# Reading an interface one change at a time: a three-helix binder on an NlpC/P60 peptidase

The surface covered by this binder is mixed. Strands offer valine, histidine, arginine and lysine; loops add glycines, a tyrosine and another lysine; a helix contributes alanine, isoleucine and tryptophan. It belongs to a phage cell wall peptidase of the NlpC/P60 family, from Sphingomonadales, and the sequence shown may be one domain of it. Enzymes of this family cut peptide bonds in bacterial cell walls.

Structures and outcomes here are all computed; nobody has measured binding.

Target sequence: MRDAIVAEARSWIGTPFHWEASVKGVGCDCKGLVAGVARALGLTEAESVFARATAYHRSIDAAYLRQGLAALFDQAEEARPGDVLLLRVGGKAQHLAILTEPGRMIHTYGKGPKCVVEVPMGAIWCAAIDSSWAWRTHNVD

Starting binder, 78 residues: GINLKELTEEEFEDLLEEVIVREIKRMLPGLTDPDQIEELISWALMDVEYSDPELKTLEDMEDRVDELIDIWVKVASQ

Computed backbone of the complex, before any changes:
Amino acid sequence: MRDAIVAEARSWIGTPFHWEASVKGVGCDCKGLVAGVARALGLTEAESVFARATAYHRSIDAAYLRQGLAALFDQAEEARPGDVLLLRVGGKAQHLAILTEPGRMIHTYGKGPKCVVEVPMGAIWCAAIDSSWAWRTHNVD
Amino acid sequence: GINLKELTEEEFEDLLEEVIVREIKRMLPGLTDPDQIEELISWALMDVEYSDPELKTLEDMEDRVDELIDIWVKVASQ
Repeated sequence: MRDAIVAEARSWIGTPFHWEASVKGVGCDCKGLVAGVARALGLTEAESVFARATAYHRSIDAAYLRQGLAALFDQAEEARPGDVLLLRVGGKAQHLAILTEPGRMIHTYGKGPKCVVEVPMGAIWCAAIDSSWAWRTHNVD
Repeated sequence: GINLKELTEEEFEDLLEEVIVREIKRMLPGLTDPDQIEELISWALMDVEYSDPELKTLEDMEDRVDELIDIWVKVASQ
């Protein structure tokens, strides 16, 4: 399952950034990337929560986002490939990424390249991890 | 000078990226690892918000970027 999550996330690379979107190759935001991976892998429960969350594009309350993750994912003590990372940006736990391999993650944001990219995770991004979240696979079958 | 509050969000973000790249070259002339440079740029870009009321002038932006680079150096050296 973890290899499939990573492979699916990588297939989104280059998808343009668009707030409240989740369409591979056309547009997504960070929540939409997670929802799109869930959809592709038949993880319907995770898709439905992040589909609702894409309606709140401007002000993501850290507690609200963490609540949504806790409802659909299992919090992990250590990040492993495929896990969703909740990252602190500007002092707030308001960004999502998918860990692909040690020291690398996939995410998208509305600055810089403005598309889904896979980037290095050095010490600064590792220190920015608020929490790590493993996919629940019990709903796949 | 430049009044940051008169910029569109896109203009602000383009300027911010230019400032980050310039300050990395000035403050860290020995940093050549492309992965570390990309990490620092992306992290700093995301950390600075268009809506920050303390960012009014180009000097404000430059000071904020310099502080972020110092933080990055401190964390990377642990």

Binder helix 2 lies at the centre of the modelled interface, flanked by helices 1 and 3. Each round tests changes on the current lead, the best design so far.

## Round 1: Asp35Lys, Glu38Leu, Leu45Met, Asp47His

Problem: All four changes fall on binder helix 2. Does the helix accept them together?

Solution: The set is predicted to be damaging, so the starting design remains the current lead. There, Asp35 packs against target Pro120, Glu38 grazes Val119 and Pro120, the backbone of Leu45 hydrogen-bonds to Lys111, and the Asp47 side chain hydrogen-bonds to the backbone of Gly90. The model finds no reliable placement for the replacements. Losing the acid at 47 may contribute, but the four effects cannot be separated.

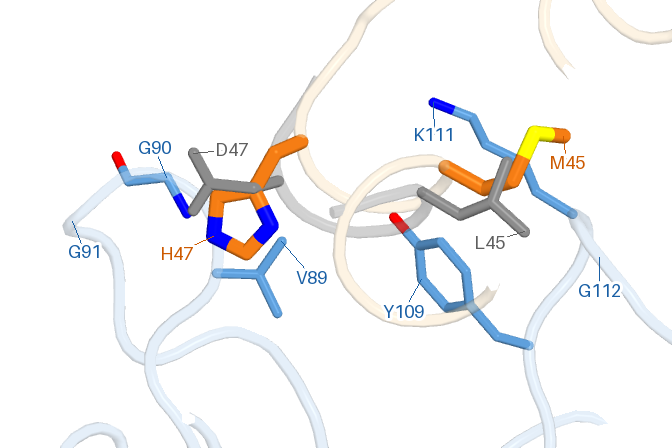
Leu45Met and Asp47His near target Val89, Gly90, Tyr109 and Lys111, with the old side chains gray, the new ones orange and the target's residues blue. In every panel, a dashed line is a polar contact in that particular model; the description keeps to bonds found in a majority of the models.

## Round 2: Glu13Lys, Glu39Asp

Problem: Helix 1 swaps an acid for a base at 13, while helix 2 keeps its acid at 39 but shortens it. What follows?

Solution: Together the changes are predicted to be strongly damaging, and neither is kept. Glu13 had packed on target Lys111; Glu39 had hydrogen-bonded to the backbone of Gly122 and packed on Gly122, Ile124 and Trp125. The new contacts cannot be read with confidence. Lysine at 13 probably repels Lys111, though Glu39Asp could matter as much.

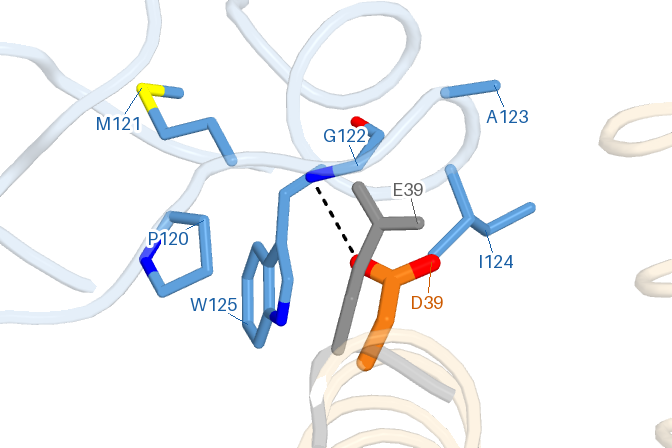
Glu39Asp beside target Gly122, Ile124 and Trp125.

## Round 3: Ala76Leu

Problem: Near the end of helix 3, a small side chain becomes a larger nonpolar one. Is extra bulk useful here?

Solution: No: this single change is predicted to be damaging, and Ala76 stays. Alanine and leucine both make only slight contact with target Ala123, so the listed contacts do not explain the drop.

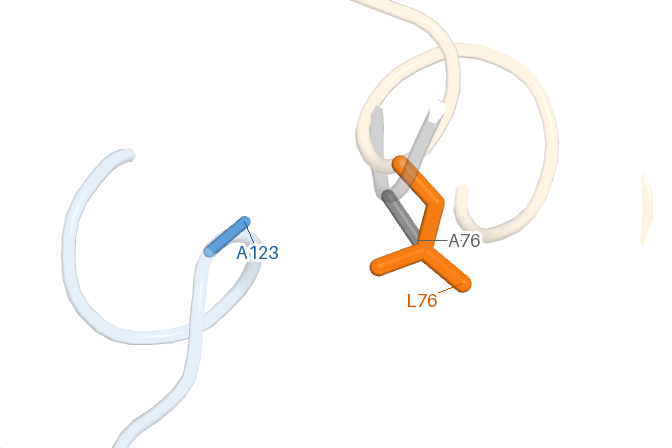
Ala76Leu beside target Ala123.

## Round 4: Glu49Ile

Problem: On helix 2, a charged side chain gives way to a nonpolar one. Is the charge worth keeping?

Solution: The change is predicted to be strongly advantageous, and Ile49 enters the current lead. Glu49 had hydrogen-bonded to target Gln94; Ile49 packs on Lys111 instead. Nearby, Tyr50 gains packing on Val89, Gln94 and His95, while the backbones of Leu45 and Val48 lose their hydrogen bonds to Lys111. Nonpolar packing seems to suit this position better than a charge.

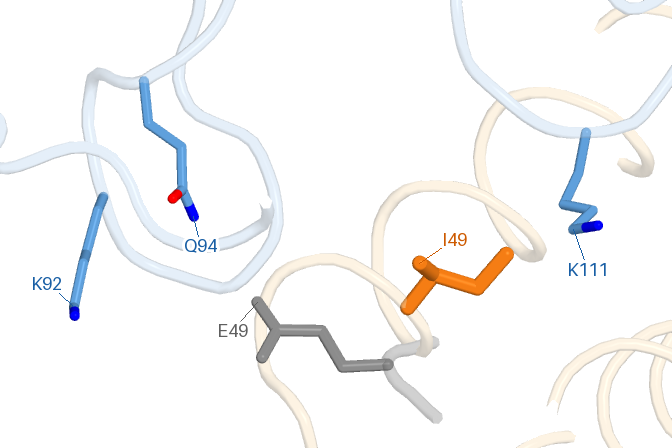
Glu49Ile among target Lys92, Gln94 and Lys111.

## Round 5: Glu9Gln

Problem: On helix 1, the side chain keeps its size and polarity but loses its charge. Does the charge matter?

Solution: Apparently little. The change is predicted to be tolerated, with no clear gain, so the current lead keeps Glu9. Its salt bridge with target Arg58 becomes simple packing on the same residue, and the backbone of Tyr50 gains a hydrogen bond to Gln94. The similar size of glutamine may be enough to preserve the contact.

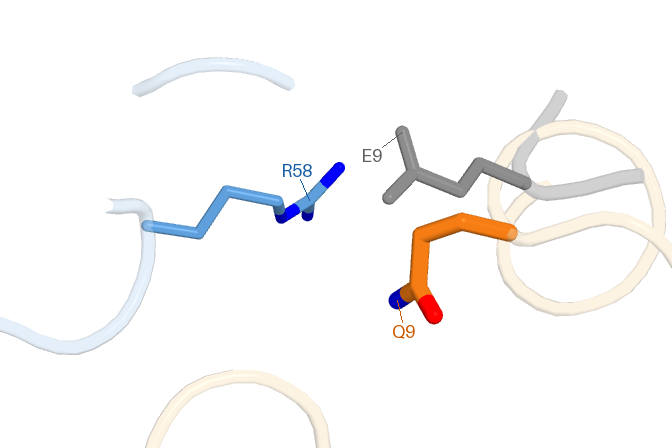
Glu9Gln beside target Arg58.

## Round 6: Glu9His, Asp35Asn, Met46Val, Tyr50Phe

Problem: One change is on helix 1 and three are on helix 2. Can they be combined?

Solution: This combination is predicted to be strongly damaging and is dropped. His9 loses the salt bridge to target Arg58, while Asn35 still packs on Pro120. Val46 gives up His107 but gains Val89, and Phe50 keeps its neighbours and adds Trp19. Elsewhere, Ile49 loses Lys111, Glu13 hydrogen-bonds to that residue's backbone, and Leu45 packs on Tyr109. Valine's smaller size may leave Met46's site less well filled, but no change is isolated.

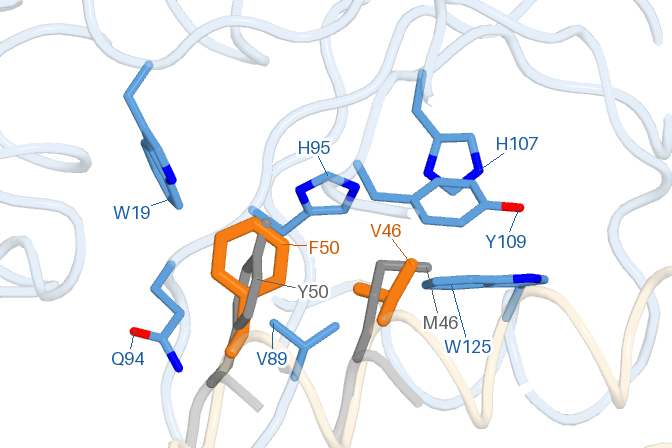
Met46Val and Tyr50Phe among target Trp19, Val89, His95, His107, Tyr109 and Trp125.

## Round 7: Asp47Leu, Val75Trp

Problem: Helix 2 trades an acid for a nonpolar side chain, and helix 3 trades a modest side chain for a very large one. Do they fit?

Solution: The pair is predicted to be strongly damaging, leaving the current lead unchanged. Asp47 had hydrogen-bonded to the backbone of target Gly90, and Val75 had packed on Ala123 and Ile124. Neither replacement settles into a dependable position. Tryptophan may simply be too large at 75, though the loss of Asp47 is an equally open explanation.

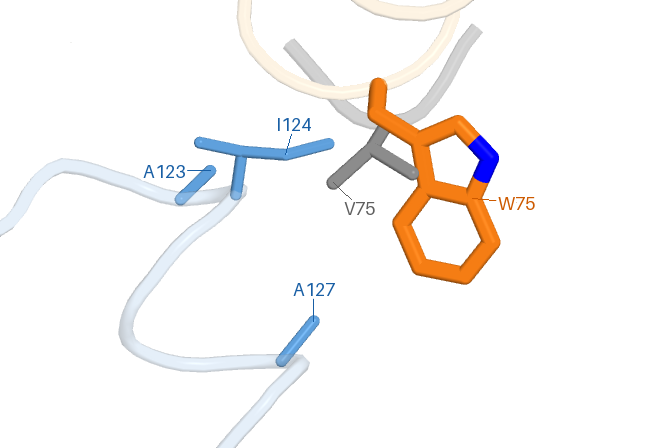
Val75Trp near target Ala123, Ile124 and Ala127.

## Round 8: Phe12Tyr, Val21Ile, Ala44Ser, Asp47Glu

Problem: Here are four conservative changes, two on helix 1 and two on helix 2. Does anything shift?

Solution: Hardly. The set is predicted to be tolerated, and the current lead carries on without it. Positions 12, 21 and 44 have no lasting target contact before or after. Glu47 keeps the hydrogen bond to the backbone of target Gly90 and adds packing on Val89. Retaining the acid probably helps position 47 accept the change.

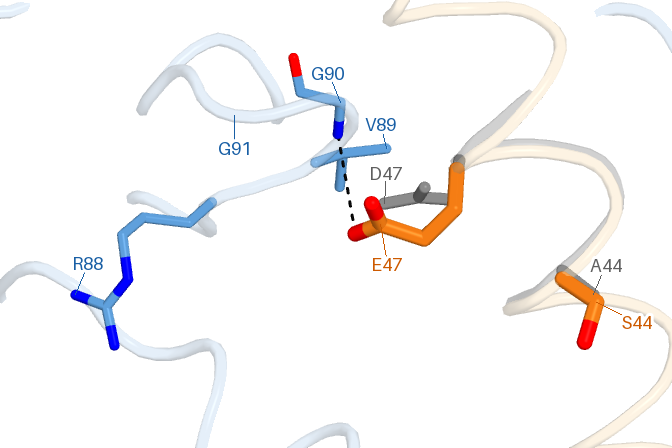
Ala44Ser and Asp47Glu near target Arg88, Val89, Gly90 and Gly91.

## Round 9: Met46Arg, Ile71Lys

Problem: Helices 2 and 3 each exchange a nonpolar side chain for a positively charged one. Can the interface absorb the charges?

Solution: The two changes are predicted to be strongly damaging, and both are discarded. Met46 had packed on target His95, His107, Tyr109 and Trp125; Ile71 had only brushed Ile124. Neither new side chain is placed with confidence. Charge at 46 likely sits poorly among those largely aromatic neighbours, but Ile71Lys may share the blame.

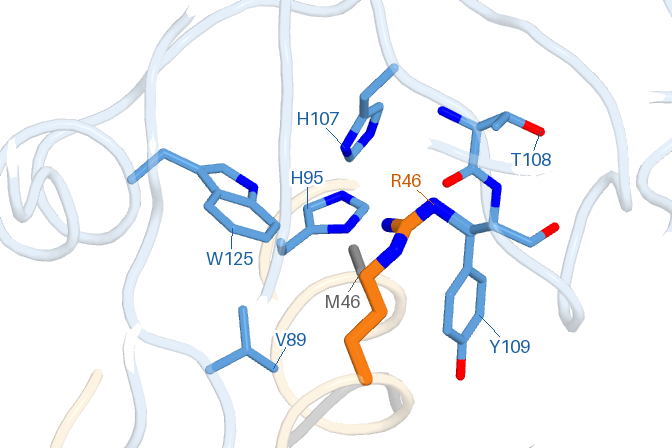
Met46Arg among target Val89, His95, His107, Tyr109 and Trp125.

## Round 10: Glu9Asp, Glu13Gln, Asp47Phe, Tyr50Asp

Problem: Helix 1 has an acid shortened and another neutralised. Helix 2 gains an aromatic ring at 47 and loses one at 50. Is this a fair exchange?

Solution: It is predicted to be strongly damaging, so the current lead stands. The contacts at risk are Glu9's salt bridge with target Arg58, Glu13's packing on Lys111, Asp47's hydrogen bond to the Gly90 backbone, and Tyr50's packing on Val89, Gln94 and His95. None can be traced reliably afterwards. A small, charged aspartate is probably a poor substitute for Tyr50's ring, but four changes are entangled.

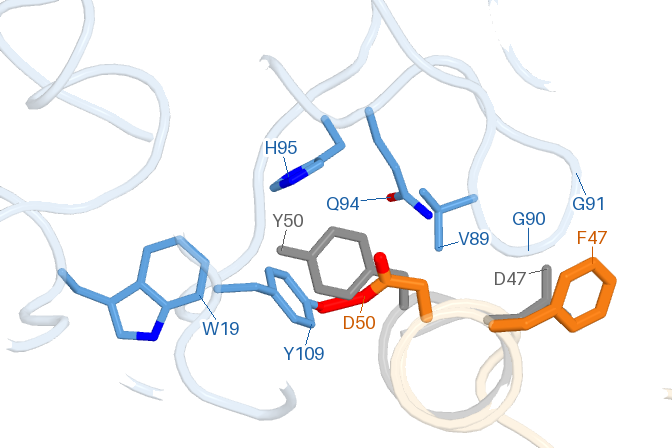
Asp47Phe and Tyr50Asp near target Val89, Gly90, Gln94 and His95.

## Round 11: Trp43Val

Problem: A large aromatic side chain on helix 2 becomes a small nonpolar one. Is being nonpolar enough?

Solution: It is not: this lone change is predicted to be strongly damaging, and Trp43 stays. Val43 still packs on target Ile124 and Trp125, and Glu39 even gains hydrogen bonds to their backbones, while Glu9 packs on Arg58. Tyr50 loses His95, and Val75 loses Ala123. The likeliest reason is size, since valine covers less surface than tryptophan.

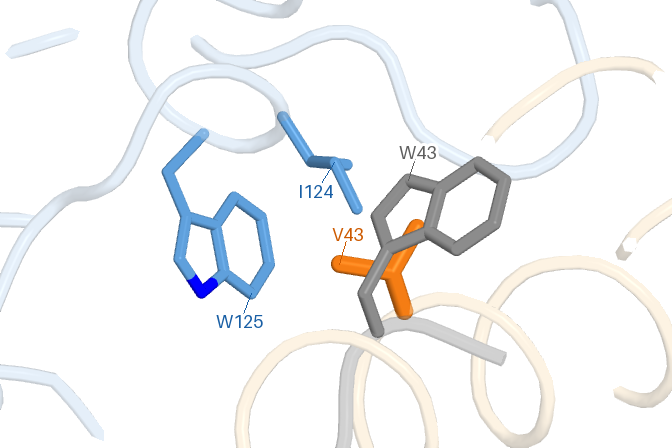
Trp43Val beside target Ile124 and Trp125.

## Round 12: Glu39Ala, Asp47Ile, Ile49Glu, Ile71Leu

Problem: Helix 2 loses acids at 39 and 47 and regains one at 49; helix 3 receives a close relative at 71. How does the balance fall?

Solution: The set is predicted to be strongly damaging, and Ile49 remains in the current lead. Ala39 keeps only a slight touch on target Pro120, losing Glu39's hydrogen bond and packing. Ile47 packs on Val89 without the bond to Gly90. Glu49 forms salt bridges with Arg58 and Lys111, yet these do not rescue the design. Leu71 still just touches Ile124, while Tyr50 loses His95 and Ser51 loses Gly90. Removing two hydrogen-bonding acids may be costly, though the shares are unknown.

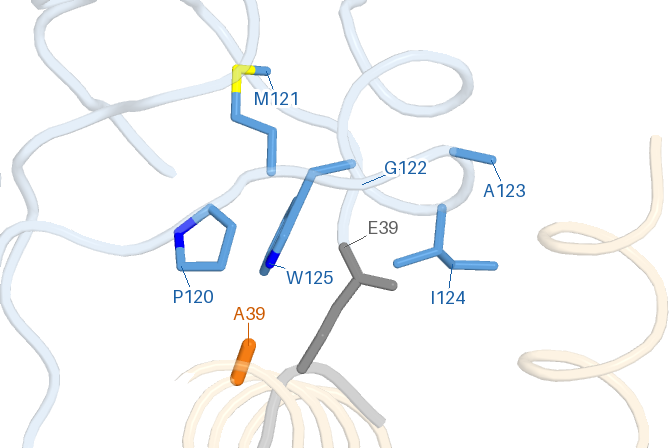
Glu39Ala near target Pro120, Gly122, Ile124 and Trp125.

## Round 13: Glu9Gln, Glu13Lys, Met46Leu, Ala76Glu

Problem: Glu9Gln and Glu13Lys return on helix 1, joined by one change each on helices 2 and 3. Does the new company help?

Solution: The group is predicted to be strongly damaging, and none of it is adopted. Gln9 and Lys13 lose their steady contacts with target Arg58 and Lys111. Leu46 keeps His95, Tyr109 and Trp125 but not His107, and Glu76 still only skims Ala123. New contacts, a Glu17 salt bridge with Lys114 and Leu45 packing on Tyr109, do not compensate. Like charges at Lys13 and Lys111 offer one plausible reason.

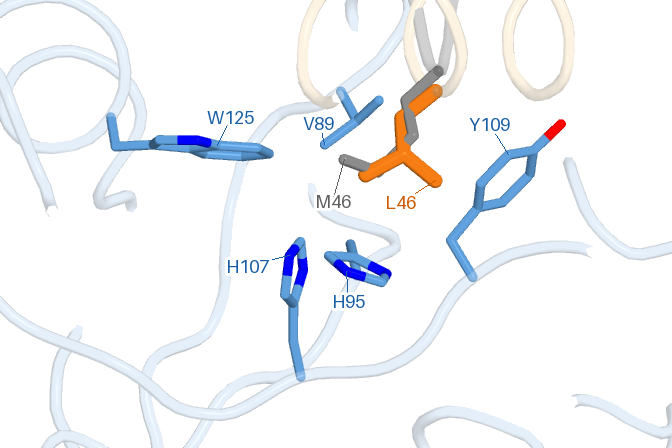
Met46Leu among target Val89, His95, His107, Tyr109 and Trp125.

## Round 14: Glu13Asp, Ser51Pro

Problem: Helix 1 keeps its acid in shorter form, and the loop after helix 2 receives a proline. Are these mild changes?

Solution: They are predicted to be strongly damaging, and the current lead is untouched. Yet Asp13 still packs on target Lys111 and adds a salt bridge with it, while Pro51 still packs on Gly90. Only Tyr50's packing on His95 disappears. These contacts do not account for so large a drop.

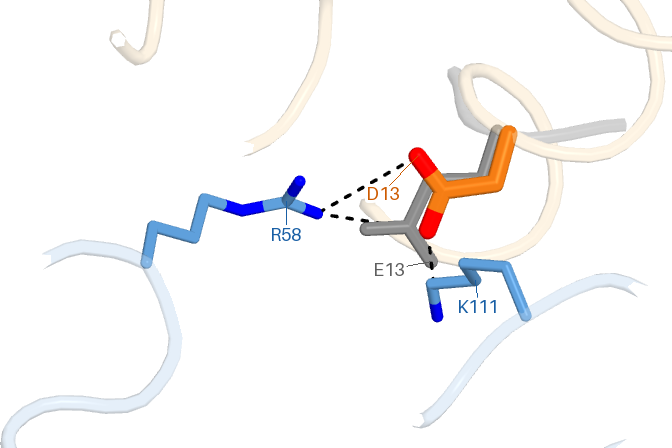
Glu13Asp near target Arg58 and Lys111.

## Round 15: Leu45Tyr, Ile49Phe

Problem: Two nonpolar side chains on helix 2 become aromatic. Is there use for the rings?

Solution: The pair is predicted to be advantageous, and both changes join the current lead. Leu45 had only grazed target Tyr109 and Gly112; Tyr45 packs on Tyr109 and Lys111. Phe49 leaves Lys111 for Trp19, His57 and Arg58. Around them, Glu9 packs on His57, Phe12 on Arg58, and Glu17 hydrogen-bonds to the Gly112 backbone, while Glu13 loses Lys111 and Tyr50 loses His95. Larger aromatic surfaces probably help, though the two contributions are not separated.

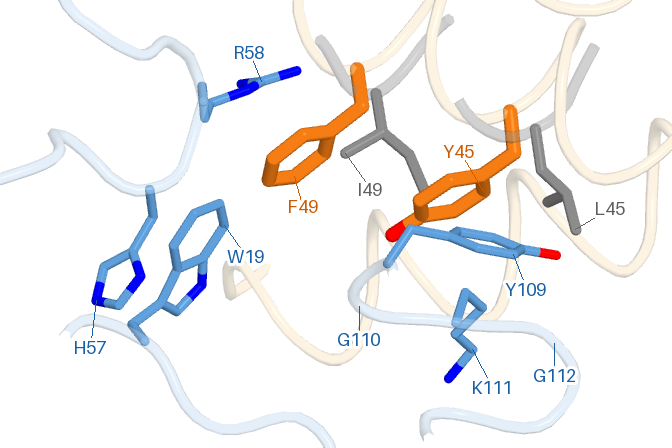
Leu45Tyr and Ile49Phe among target Trp19, His57, Arg58, Tyr109 and Lys111.

## Round 16: Val21Ile, Ser42Ala, Asp47Glu, Pro53Glu

Problem: Val21Ile and Asp47Glu reappear, now with a helix 2 change at 42 and a loop change at 53. Does the altered background matter?

Solution: This time the set is predicted to be advantageous, and all four changes are carried forward. Ala42 keeps Ser42's packing on target Tyr109, and Glu47 again holds the Gly90 backbone while packing on Val89. Positions 21 and 53 lack steady target contact. The Phe49 backbone gains a hydrogen bond to Arg58 and Asp52 a salt bridge with Lys92, whereas Glu9 and Phe49 lose His57 and Phe12 loses Arg58. Glu47's longer reach may help, but the source of the gain is unresolved.

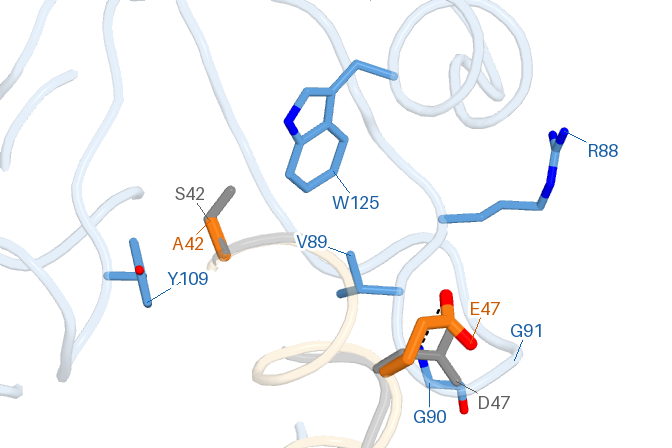
Ser42Ala and Asp47Glu near target Val89, Gly90, Tyr109 and Trp125.

## Round 17: Phe49Tyr, Asp52Gly

Problem: Helix 2 gains a hydroxyl on its ring at 49, and the following loop loses a charged side chain. Are both needed as they were?

Solution: The pair is predicted to be tolerated, without improvement, so Phe49 and Asp52 stay. Tyr49 keeps target Arg58 but loses Trp19 and its backbone hydrogen bond; Gly52 gives up the Lys92 salt bridge and only touches Arg58 and Ser59. In return, Phe12 packs on Arg58 and the Tyr50 backbone bonds to that residue's backbone. Keeping an aromatic ring at 49 may cushion the losses.

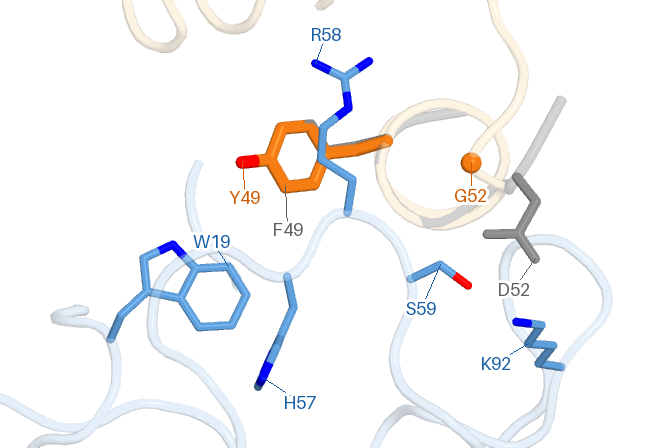
Phe49Tyr and Asp52Gly near target Trp19, Arg58, Ser59 and Lys92.

## The best design and what this target wants

The overall best is the lead from round 16, predicted to be far better than the start. It carries Val21Ile, Ser42Ala, Leu45Tyr, Asp47Glu, Glu49Phe and Pro53Glu.

Best design: GINLKELTEEEFEDLLEEVIIREIKRMLPGLTDPDQIEELIAWAYMEVFYSDEELKTLEDMEDRVDELIDIWVKVASQ

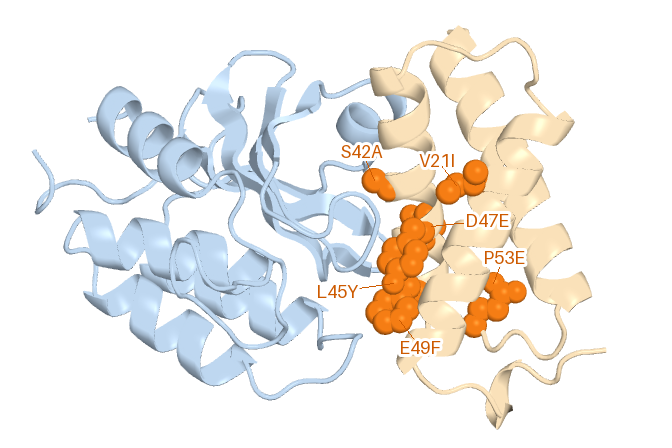
The whole final complex, with the target pale blue, the binder pale orange and the side chains that differ from the start shown as orange spheres.

The predictions favor a helix 2 rich in aromatic and nonpolar side chains, edged by well-placed acids. The clearest evidence comes from single changes: keep the large Trp43 against target Ile124 and Trp125, and replace the charge at 49 with a nonpolar side chain. An aromatic ring at 49 also looks favorable, as does Tyr45 against Tyr109 and Lys111, although those two arrived together.

Met46 and Tyr50 are best left alone on present evidence, since every set that altered them failed, always with other changes present. Position 47 seems to want an acid that can reach the Gly90 backbone: glutamate appeared in a tolerated set and an advantageous one, while histidine, leucine, phenylalanine and isoleucine appeared only in damaging sets. Glu39 and Glu13 also look worth keeping, with the same caution about mixed changes.

On helix 3, the predictions favor retaining the small Ala76, as leucine alone was damaging; Val75 and Ile71 were altered only within failing sets. Avoid positive charge at 13 or 46. Charge is more negotiable at the edge: Glu9Gln alone was tolerated, and so was losing Asp52's salt bridge alongside Phe49Tyr. A new salt bridge is no guarantee of a better prediction, and neither is an unchanged list of contacts.